Interviewer: The target is Trafficking protein particle complex subunit 2-like protein, from the PX clade: MIVCIAIIGRQNEPLFLRTYTDAEGEEEEDANLRLHNIVHSSLDVVGERKVGRKGASGAADVSTDMFLGHLCPIDEYRVYGYMTSTRLKLLAVLEDVNDIREPELKRVFSTVHNFYVNYLRNPFSPLAKPVDSAKFRLSVDRQINDYNS

The starting minibinder is: SPANAGLSPEQKLDREAAILVDFHEQAESLLRDIEAGDSESIATLRRRLRELRQSARDNGIDEMKKAQIDMLERKIDEEDERRRRQ

The two are predicted to dock like this:
Amino acid sequence: MIVCIAIIGRQNEPLFLRTYTDAEGEEEEDANLRLHNIVHSSLDVVGERKVGRKGASGAADVSTDMFLGHLCPIDEYRVYGYMTSTRLKLLAVLEDVNDIREPELKRVFSTVHNFYVNYLRNPFSPLAKPVDSAKFRLSVDRQINDYNS
Amino acid sequence: SPANAGLSPEQKLDREAAILVDFHEQAESLLRDIEAGDSESIATLRRRLRELRQSARDNGIDEMKKAQIDMLERKIDEEDERRRRQ
């Protein structure tokens, strides 16, 4: 289950963060703060990740795969990453309760990336860095809720 | 490495994203410096806008970003007028 999705800028500034937990009231706020801290902590691991997947074939296409896979375990969660050519980072925090199907998670990242590009295409989107769009948020929420269902 | 040959939909998206991210970072930085009010000369601000507009043309996004570019030009004009009244 994806419990948090985040988009992080090139200077490690937060651009977007959403949480998806069953907790309510005060417990929800505590869970959200914990998930923010997990995302922040995982950025150090992303910075260390310089994984090229060049094999003996020398194919550069492996080095252009944006899906980073599993980054780190933190508490009872697993953090997965996705990094674009401009070093925009997408992070997903998942509960460690079932085998995680990486092909499905890769599609989630690719889809959320596409939503972000659509946000950037929109001539009425604010220039300010944090994403400010209900349409974008609802699109992401729908994708994550579909993955979690 | 084969240039553009066999680009996946994901790779094409990433190329477009790179163009848009670079535009938005430059535009946001320019806007911030315009609103700072005295960080750079008007001539420098206008040169940066010309370079941004040219980059948008070169990357094929000038029509898409026309409204944002026009807004930046208006803000430079307003700041120029403000400085001249002081």

Designer: All structures and binding effects here are computed predictions, not experimental measurements.

Interviewer: The first variant changes binder Glu10 to Leu. In helix 1, that glutamate lies against target Met66 and hydrogen-bonds to target Tyr82. What happens?

Designer: It is predicted to bind worse, so the starting design remains our reference. Leucine keeps the Met66 contact but has no polar group to offer Tyr82, and the missing hydrogen bond probably explains the loss.

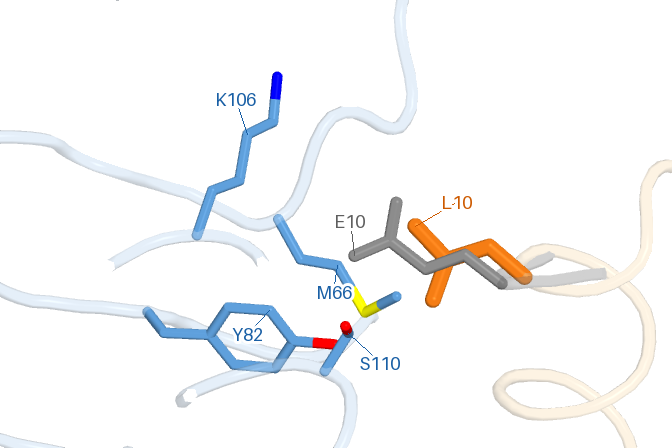
Binder Glu10 to Leu near target Met66 and Tyr82, with the old side chain gray, the new one orange and target residues blue. The close-ups each come from a single predicted structure, whose polar contacts are dashed; the text counts only contacts that most of the models share.

Interviewer: Further along helix 1, Ala27 rests on target Leu127. What about Ala27 to Pro?

Designer: Predicted affinity falls sharply. Proline makes no lasting target contact, and binder His24, Glu25 and Glu28 lose interactions with target Leu120, Arg10 and Leu127, respectively, although Glu10 and Ala17 gain contacts. Proline cannot donate a backbone hydrogen bond, so it likely distorts the helix and shifts its neighbors.

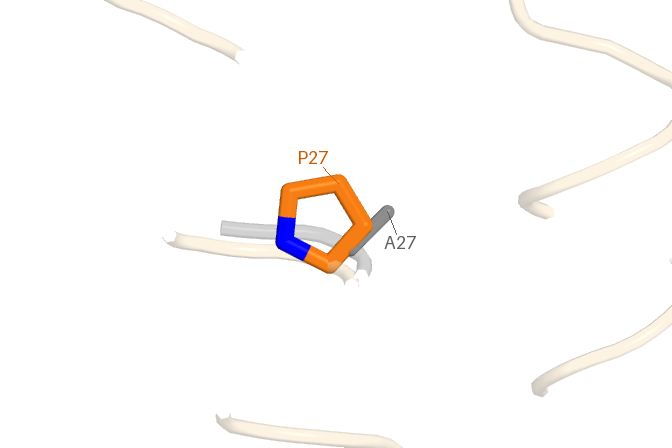
Ala27 to Pro, with the old binder laid onto the new pose and no target residue near enough to draw.

Interviewer: Next come Ser1 to Asn and Leu20 to Trp together. Ser1 is in a loop with no stable target contact, while Leu20, in helix 1, sits against target Leu120 and Arg121.

Designer: The pair brings a large predicted loss, and the binder cannot be placed reliably. I suspect tryptophan is too bulky for the leucine's space, but the substitutions are not tested separately.

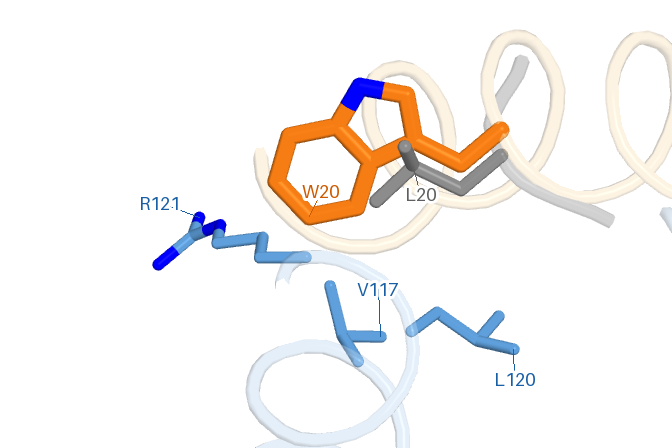
Leu20 to Trp beside target Val117, Leu120 and Arg121.

Interviewer: And Asp22 to Glu with Glu28 to Asp, both in helix 1? Asp22 grazes target Arg10, and Glu28 leans on target Leu127.

Designer: The predicted effect is negative. Glu22 finds no consistent partner. Asp28 hydrogen-bonds to the Leu127 backbone instead of packing there, and binder His24 loses its Leu127 contact too. Both charges are preserved, so side-chain length may matter, though either substitution could be responsible.

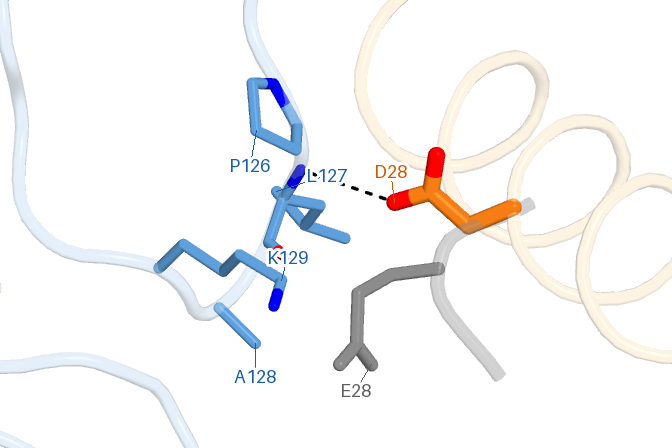
Glu28 to Asp near target Pro126, Leu127, Ala128 and Lys129.

Interviewer: Gln11, in helix 1, hydrogen-bonds to target Thr64. How does Gln11 to Asn fare?

Designer: Predicted binding is about the same, and the reference stays. The shorter amide touches target Val62 and hydrogen-bonds to its backbone, apparently trading one partner for a comparable one.

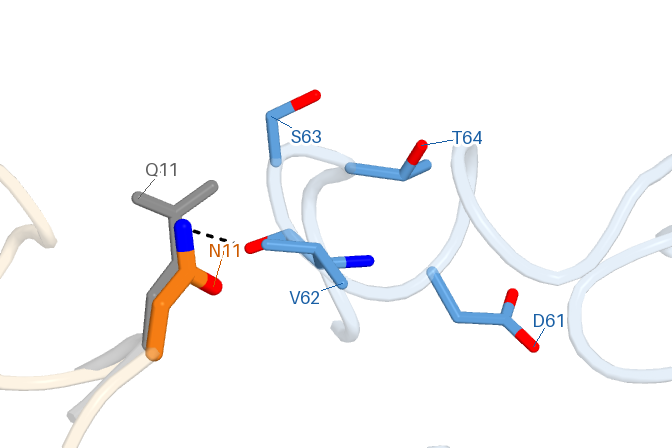
Gln11 to Asn alongside target Val62, Ser63 and Thr64.

Interviewer: Now take Ala17 to Arg with Lys65 to Glu. Ala17, in helix 1, only brushes target His113 and Val117. Lys65, in helix 3, hydrogen-bonds to the backbone of target Leu120.

Designer: This variant is predicted to bind far worse, with no trustworthy arrangement of the complex. Arginine may be too large for the alanine's place, and glutamate cannot donate the hydrogen bond that lysine does. Either could contribute.

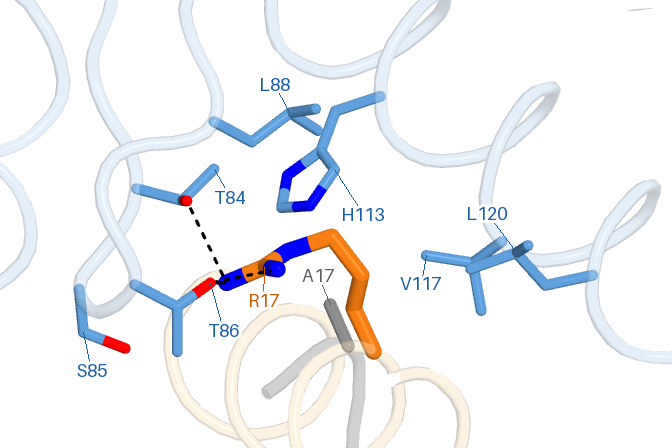
Ala17 to Arg among target Thr86, His113, Val117 and Leu120.

Interviewer: Glu16, in helix 1, contacts target Val117 and Arg121 and forms a salt bridge with that arginine. What does Glu16 to Ile do?

Designer: It leaves predicted affinity essentially unchanged and is not kept. Isoleucine hardly reaches either residue, but in helix 3, Lys65 gains a hydrogen bond to the Arg121 backbone, Ala67 meets target Pro123, and Gln68 meets target Phe124. Those contacts may offset the lost salt bridge.

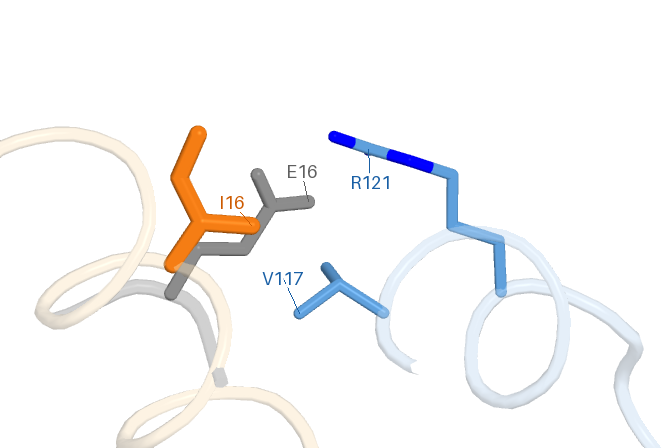
Glu16 to Ile facing target Val117 and Arg121.

Interviewer: What about Ala17 to Val alone, where the alanine skims target His113 and Val117?

Designer: It is predicted to diminish binding greatly, and again no dependable pose emerges. With both valine and arginine in view, I infer that the helix passes too close to the target here for a larger side chain. Valine's branching also suits helices less well. A light contact need not mean spare room.

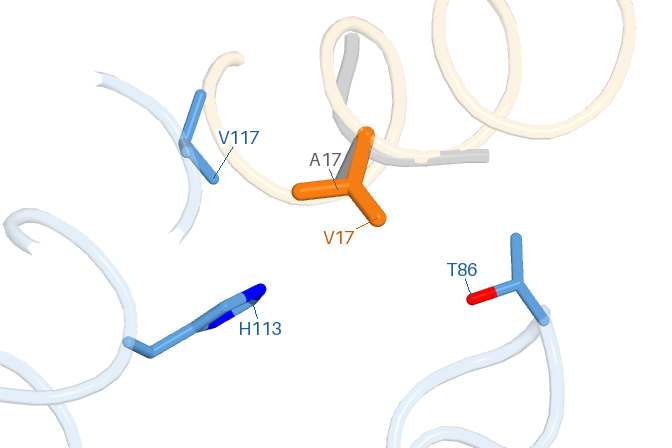
Ala17 to Val near target Thr86, His113 and Val117.

Interviewer: The next variant pairs Leu13 to Phe with Gln68 to Lys. Leu13, in helix 1, lies across target His113, Asn114 and Val117. Gln68, in helix 3, touches target Pro123 and hydrogen-bonds to the backbone of target Ser125.

Designer: The predicted effect is positive, and this becomes the reference. Phe13 retains only the Asn114 contact, while Lys68 lies against target Phe124. Binder His24 also picks up Pro123, and Lys65 hydrogen-bonds to the backbone of target Arg121. Lysine's long hydrocarbon stem may suit the aromatic ring, but this variant cannot divide the credit.

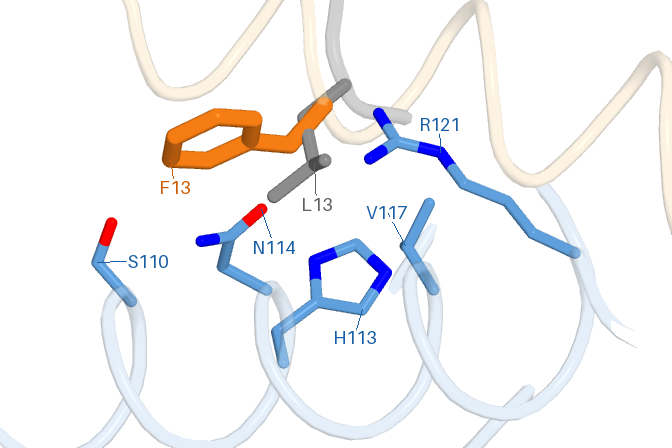
Leu13 to Phe beside target His113, Asn114 and Val117.

Interviewer: In that reference, Lys65 hydrogen-bonds to the backbones of target Leu120 and Arg121 and touches Pro123. What comes of Lys65 to Met?

Designer: Predicted affinity rises, so Met65 is carried forward. It gives up the hydrogen bonds and nestles against Arg121 and Pro123. Binder Met71 now reaches target Phe124, and His24 trades packing on target Ser125 for Leu120. An uncharged side chain plausibly fits against the proline and the arginine's stem without the cost of placing another positive charge there.

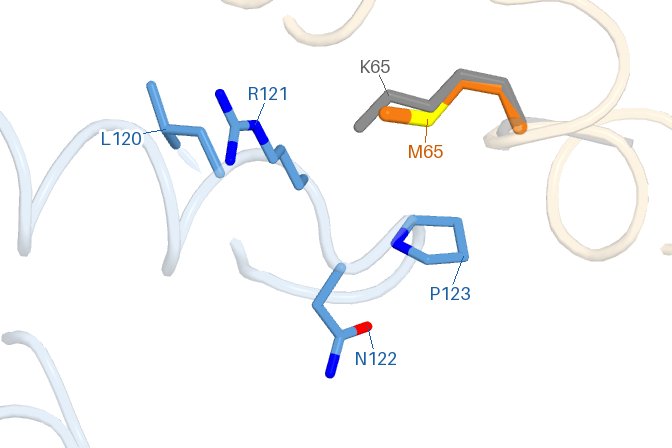
Lys65 to Met by target Leu120, Arg121, Asn122 and Pro123.

Interviewer: Lys68 now rests on target Pro123 and Phe124. How about Lys68 to Tyr?

Designer: There is no appreciable predicted change, so lysine stays. Tyrosine covers the same residues, suggesting that nonpolar surface counts for more than charge here. Binder His24 regains target Ser125, but Met65 loses Arg121 and Met71 loses Phe124, which may cancel any benefit from the ring.

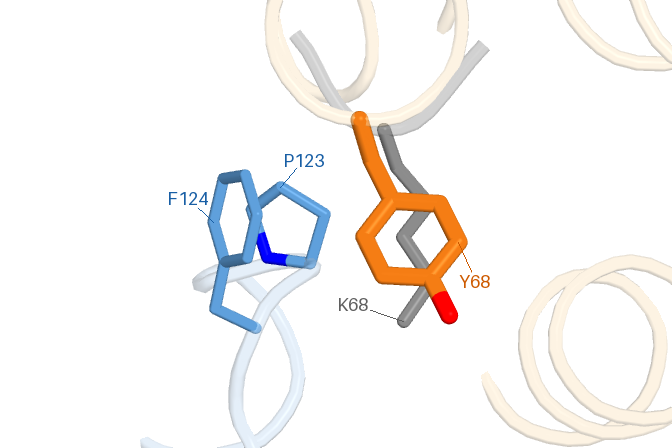
Lys68 to Tyr next to target Pro123 and Phe124.

Interviewer: Consider Leu20 to Met with Met64 to Leu. Leu20 contacts target Leu120 and Arg121, and Met64, in helix 3, also contacts Arg121.

Designer: Together they are predicted to diminish binding. Both new residues keep the same partners, so the contacts do not explain the result, and neither substitution can be singled out.

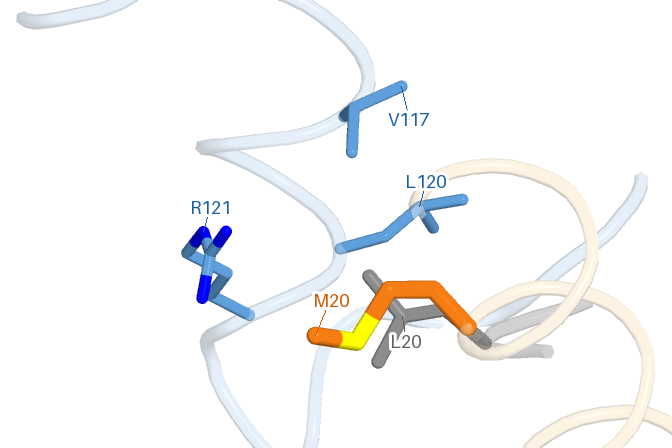
Leu20 to Met near target Val117, Leu120 and Arg121.

Interviewer: Phe13 sits on target Asn114. What follows from Phe13 to Leu, restoring the starting residue?

Designer: That gives a predicted gain and a new reference. Leucine again spans target His113, Asn114 and Val117, although binder Asp14 loses contact with His113. The smaller, branched side chain seems to fit this target helix better than a flat ring. That suggests the earlier paired gain comes from Lys68, though Gln68 to Lys is never tried alone.

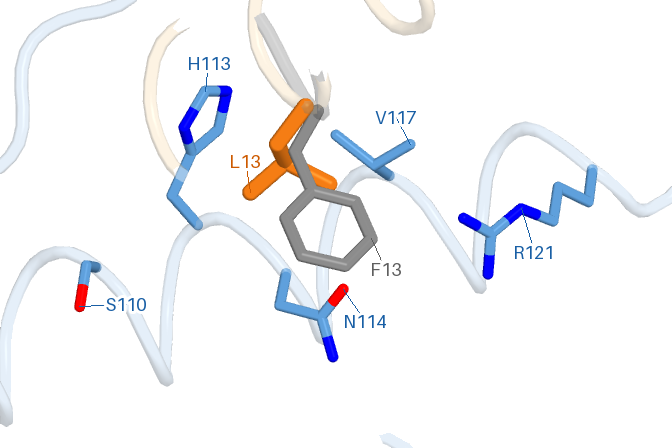
Phe13 to Leu facing target His113, Asn114 and Val117.

Interviewer: Next is Glu10 to Ile with Met65 to Tyr. Glu10 now lies against target Ser110, and Met65 against target Arg121 and Pro123.

Designer: Predicted affinity holds about level, and neither is adopted. Ile10 keeps the Ser110 contact. Tyr65 keeps methionine's partners and adds a hydrogen bond to the target Leu120 backbone, while binder His24 gains packing on Ser125. Glu10 has no Tyr82 hydrogen bond to lose in this reference, which may make its replacement easier than before, although opposing effects could also cancel.

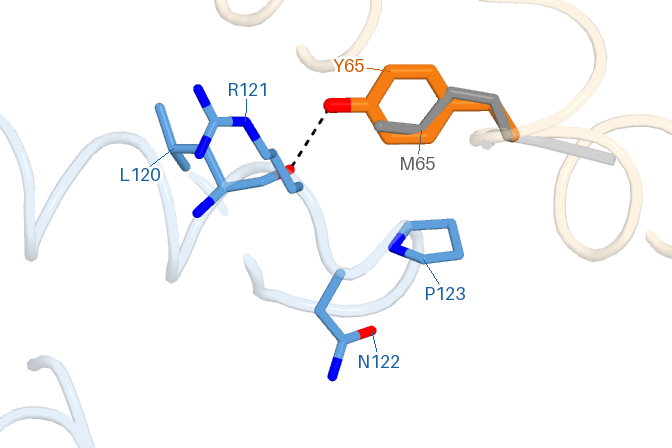
Met65 to Tyr beside target Leu120, Arg121 and Pro123.

Interviewer: At this point Leu20 packs against target Leu120. And Leu20 to Ile?

Designer: The predicted effect is neutral, so leucine remains. Isoleucine holds the same contact, probably because it is similar in size and equally nonpolar. Target Val117 meets binder Ala17 in place of Glu16, and binder His24 loses its hydrogen bond to the Ser125 backbone.

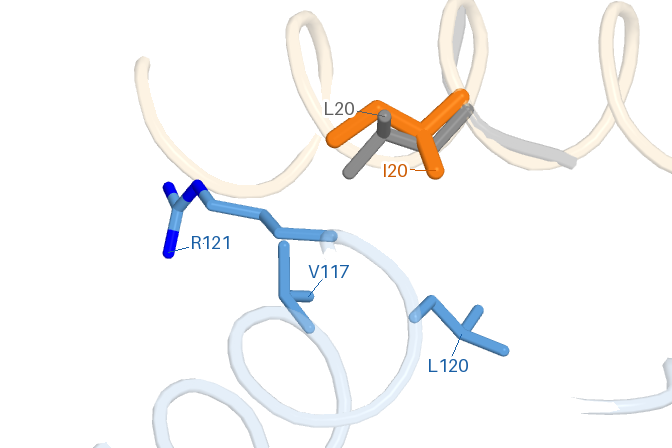
Leu20 to Ile alongside target Val117, Leu120 and Arg121.

Interviewer: Ala18, in helix 1, is just within reach of target Ser85 and Thr86. What does Ala18 to Glu bring?

Designer: It is predicted to bind about as well, and the reference is unchanged. Glutamate contacts both residues and hydrogen-bonds to Ser85. There appears to be room here, but the cost of pulling water off a charged group may offset the new bond.

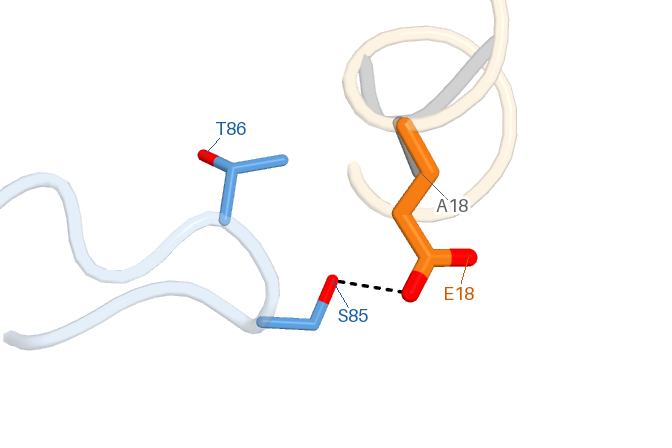
Ala18 to Glu near target Ser85 and Thr86.

Interviewer: What about Ala18 to His with Leu20 to Gln? The alanine skirts target Ser85 and Thr86, and the leucine rests on target Leu120.

Designer: Predicted affinity falls, and the pair is dropped. His18 touches Thr86 and Gln20 still meets Leu120, while binder Met65 loses target Arg121. A polar amide is probably a poor partner for Leu120, but histidine could share the responsibility.

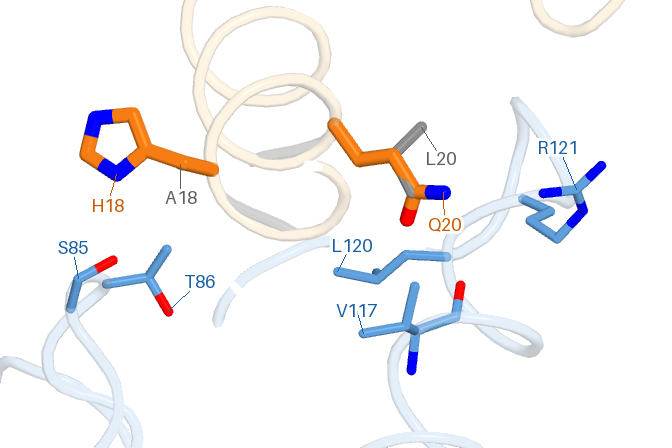
Leu20 to Gln and Ala18 to His, with target Ser85, Thr86, Val117, Leu120 and Arg121.

Interviewer: Which design comes out best overall?

Designer: The reference with Leu13 restored, which differs from the start only by Lys65 to Met and Gln68 to Lys. It is predicted to bind far better than the start, with a confidently modelled interface. Its sequence is: SPANAGLSPEQKLDREAAILVDFHEQAESLLRDIEAGDSESIATLRRRLRELRQSARDNGIDEMMKAKIDMLERKIDEEDERRRRQ

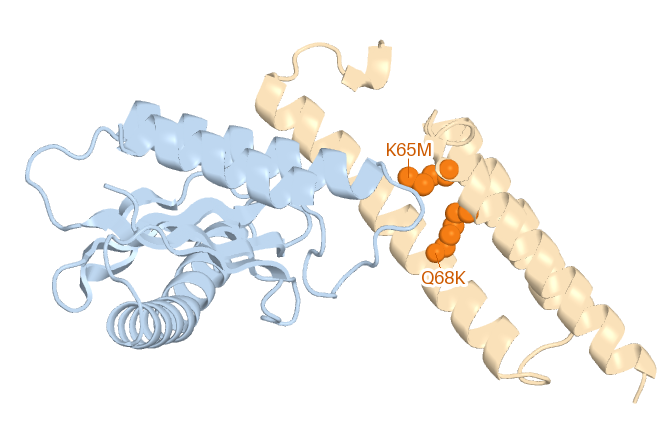
The final complex, with the target pale blue, the binder pale orange and side chains that differ from the start as orange spheres.

Interviewer: So what does this target want from a binder?

Designer: The predictions favor close nonpolar packing from helices 1 and 3. In helix 1, they favor Leu13 over phenylalanine against target His113, Asn114 and Val117, a small alanine at 17, and leucine or isoleucine at 20 against target Leu120. In helix 3, they favor an uncharged residue such as Met65 against target Arg121 and Pro123, and lysine or tyrosine at 68 to cover Pro123 and Phe124. Binder Met64 adds packing on Arg121, and Ala67 and Met71 on Phe124.

Polar contacts complete the modelled interface. Binder Asp14 hydrogen-bonds to target Ser85, His24 to the Leu120 and Ser125 backbones, and Glu28 to the Leu127 backbone, though none is substituted alone. Positions 11, 16 and 18 tolerate the alternatives tried, so an added hydrogen bond or a salt bridge does not guarantee better predicted binding.

The predictions argue most strongly against enlarging Ala17 or putting proline at 27, and also against removing Glu10's polar group while it bonds to target Tyr82. Tryptophan, methionine and glutamine at 20 deserve caution, though that evidence comes only from paired substitutions.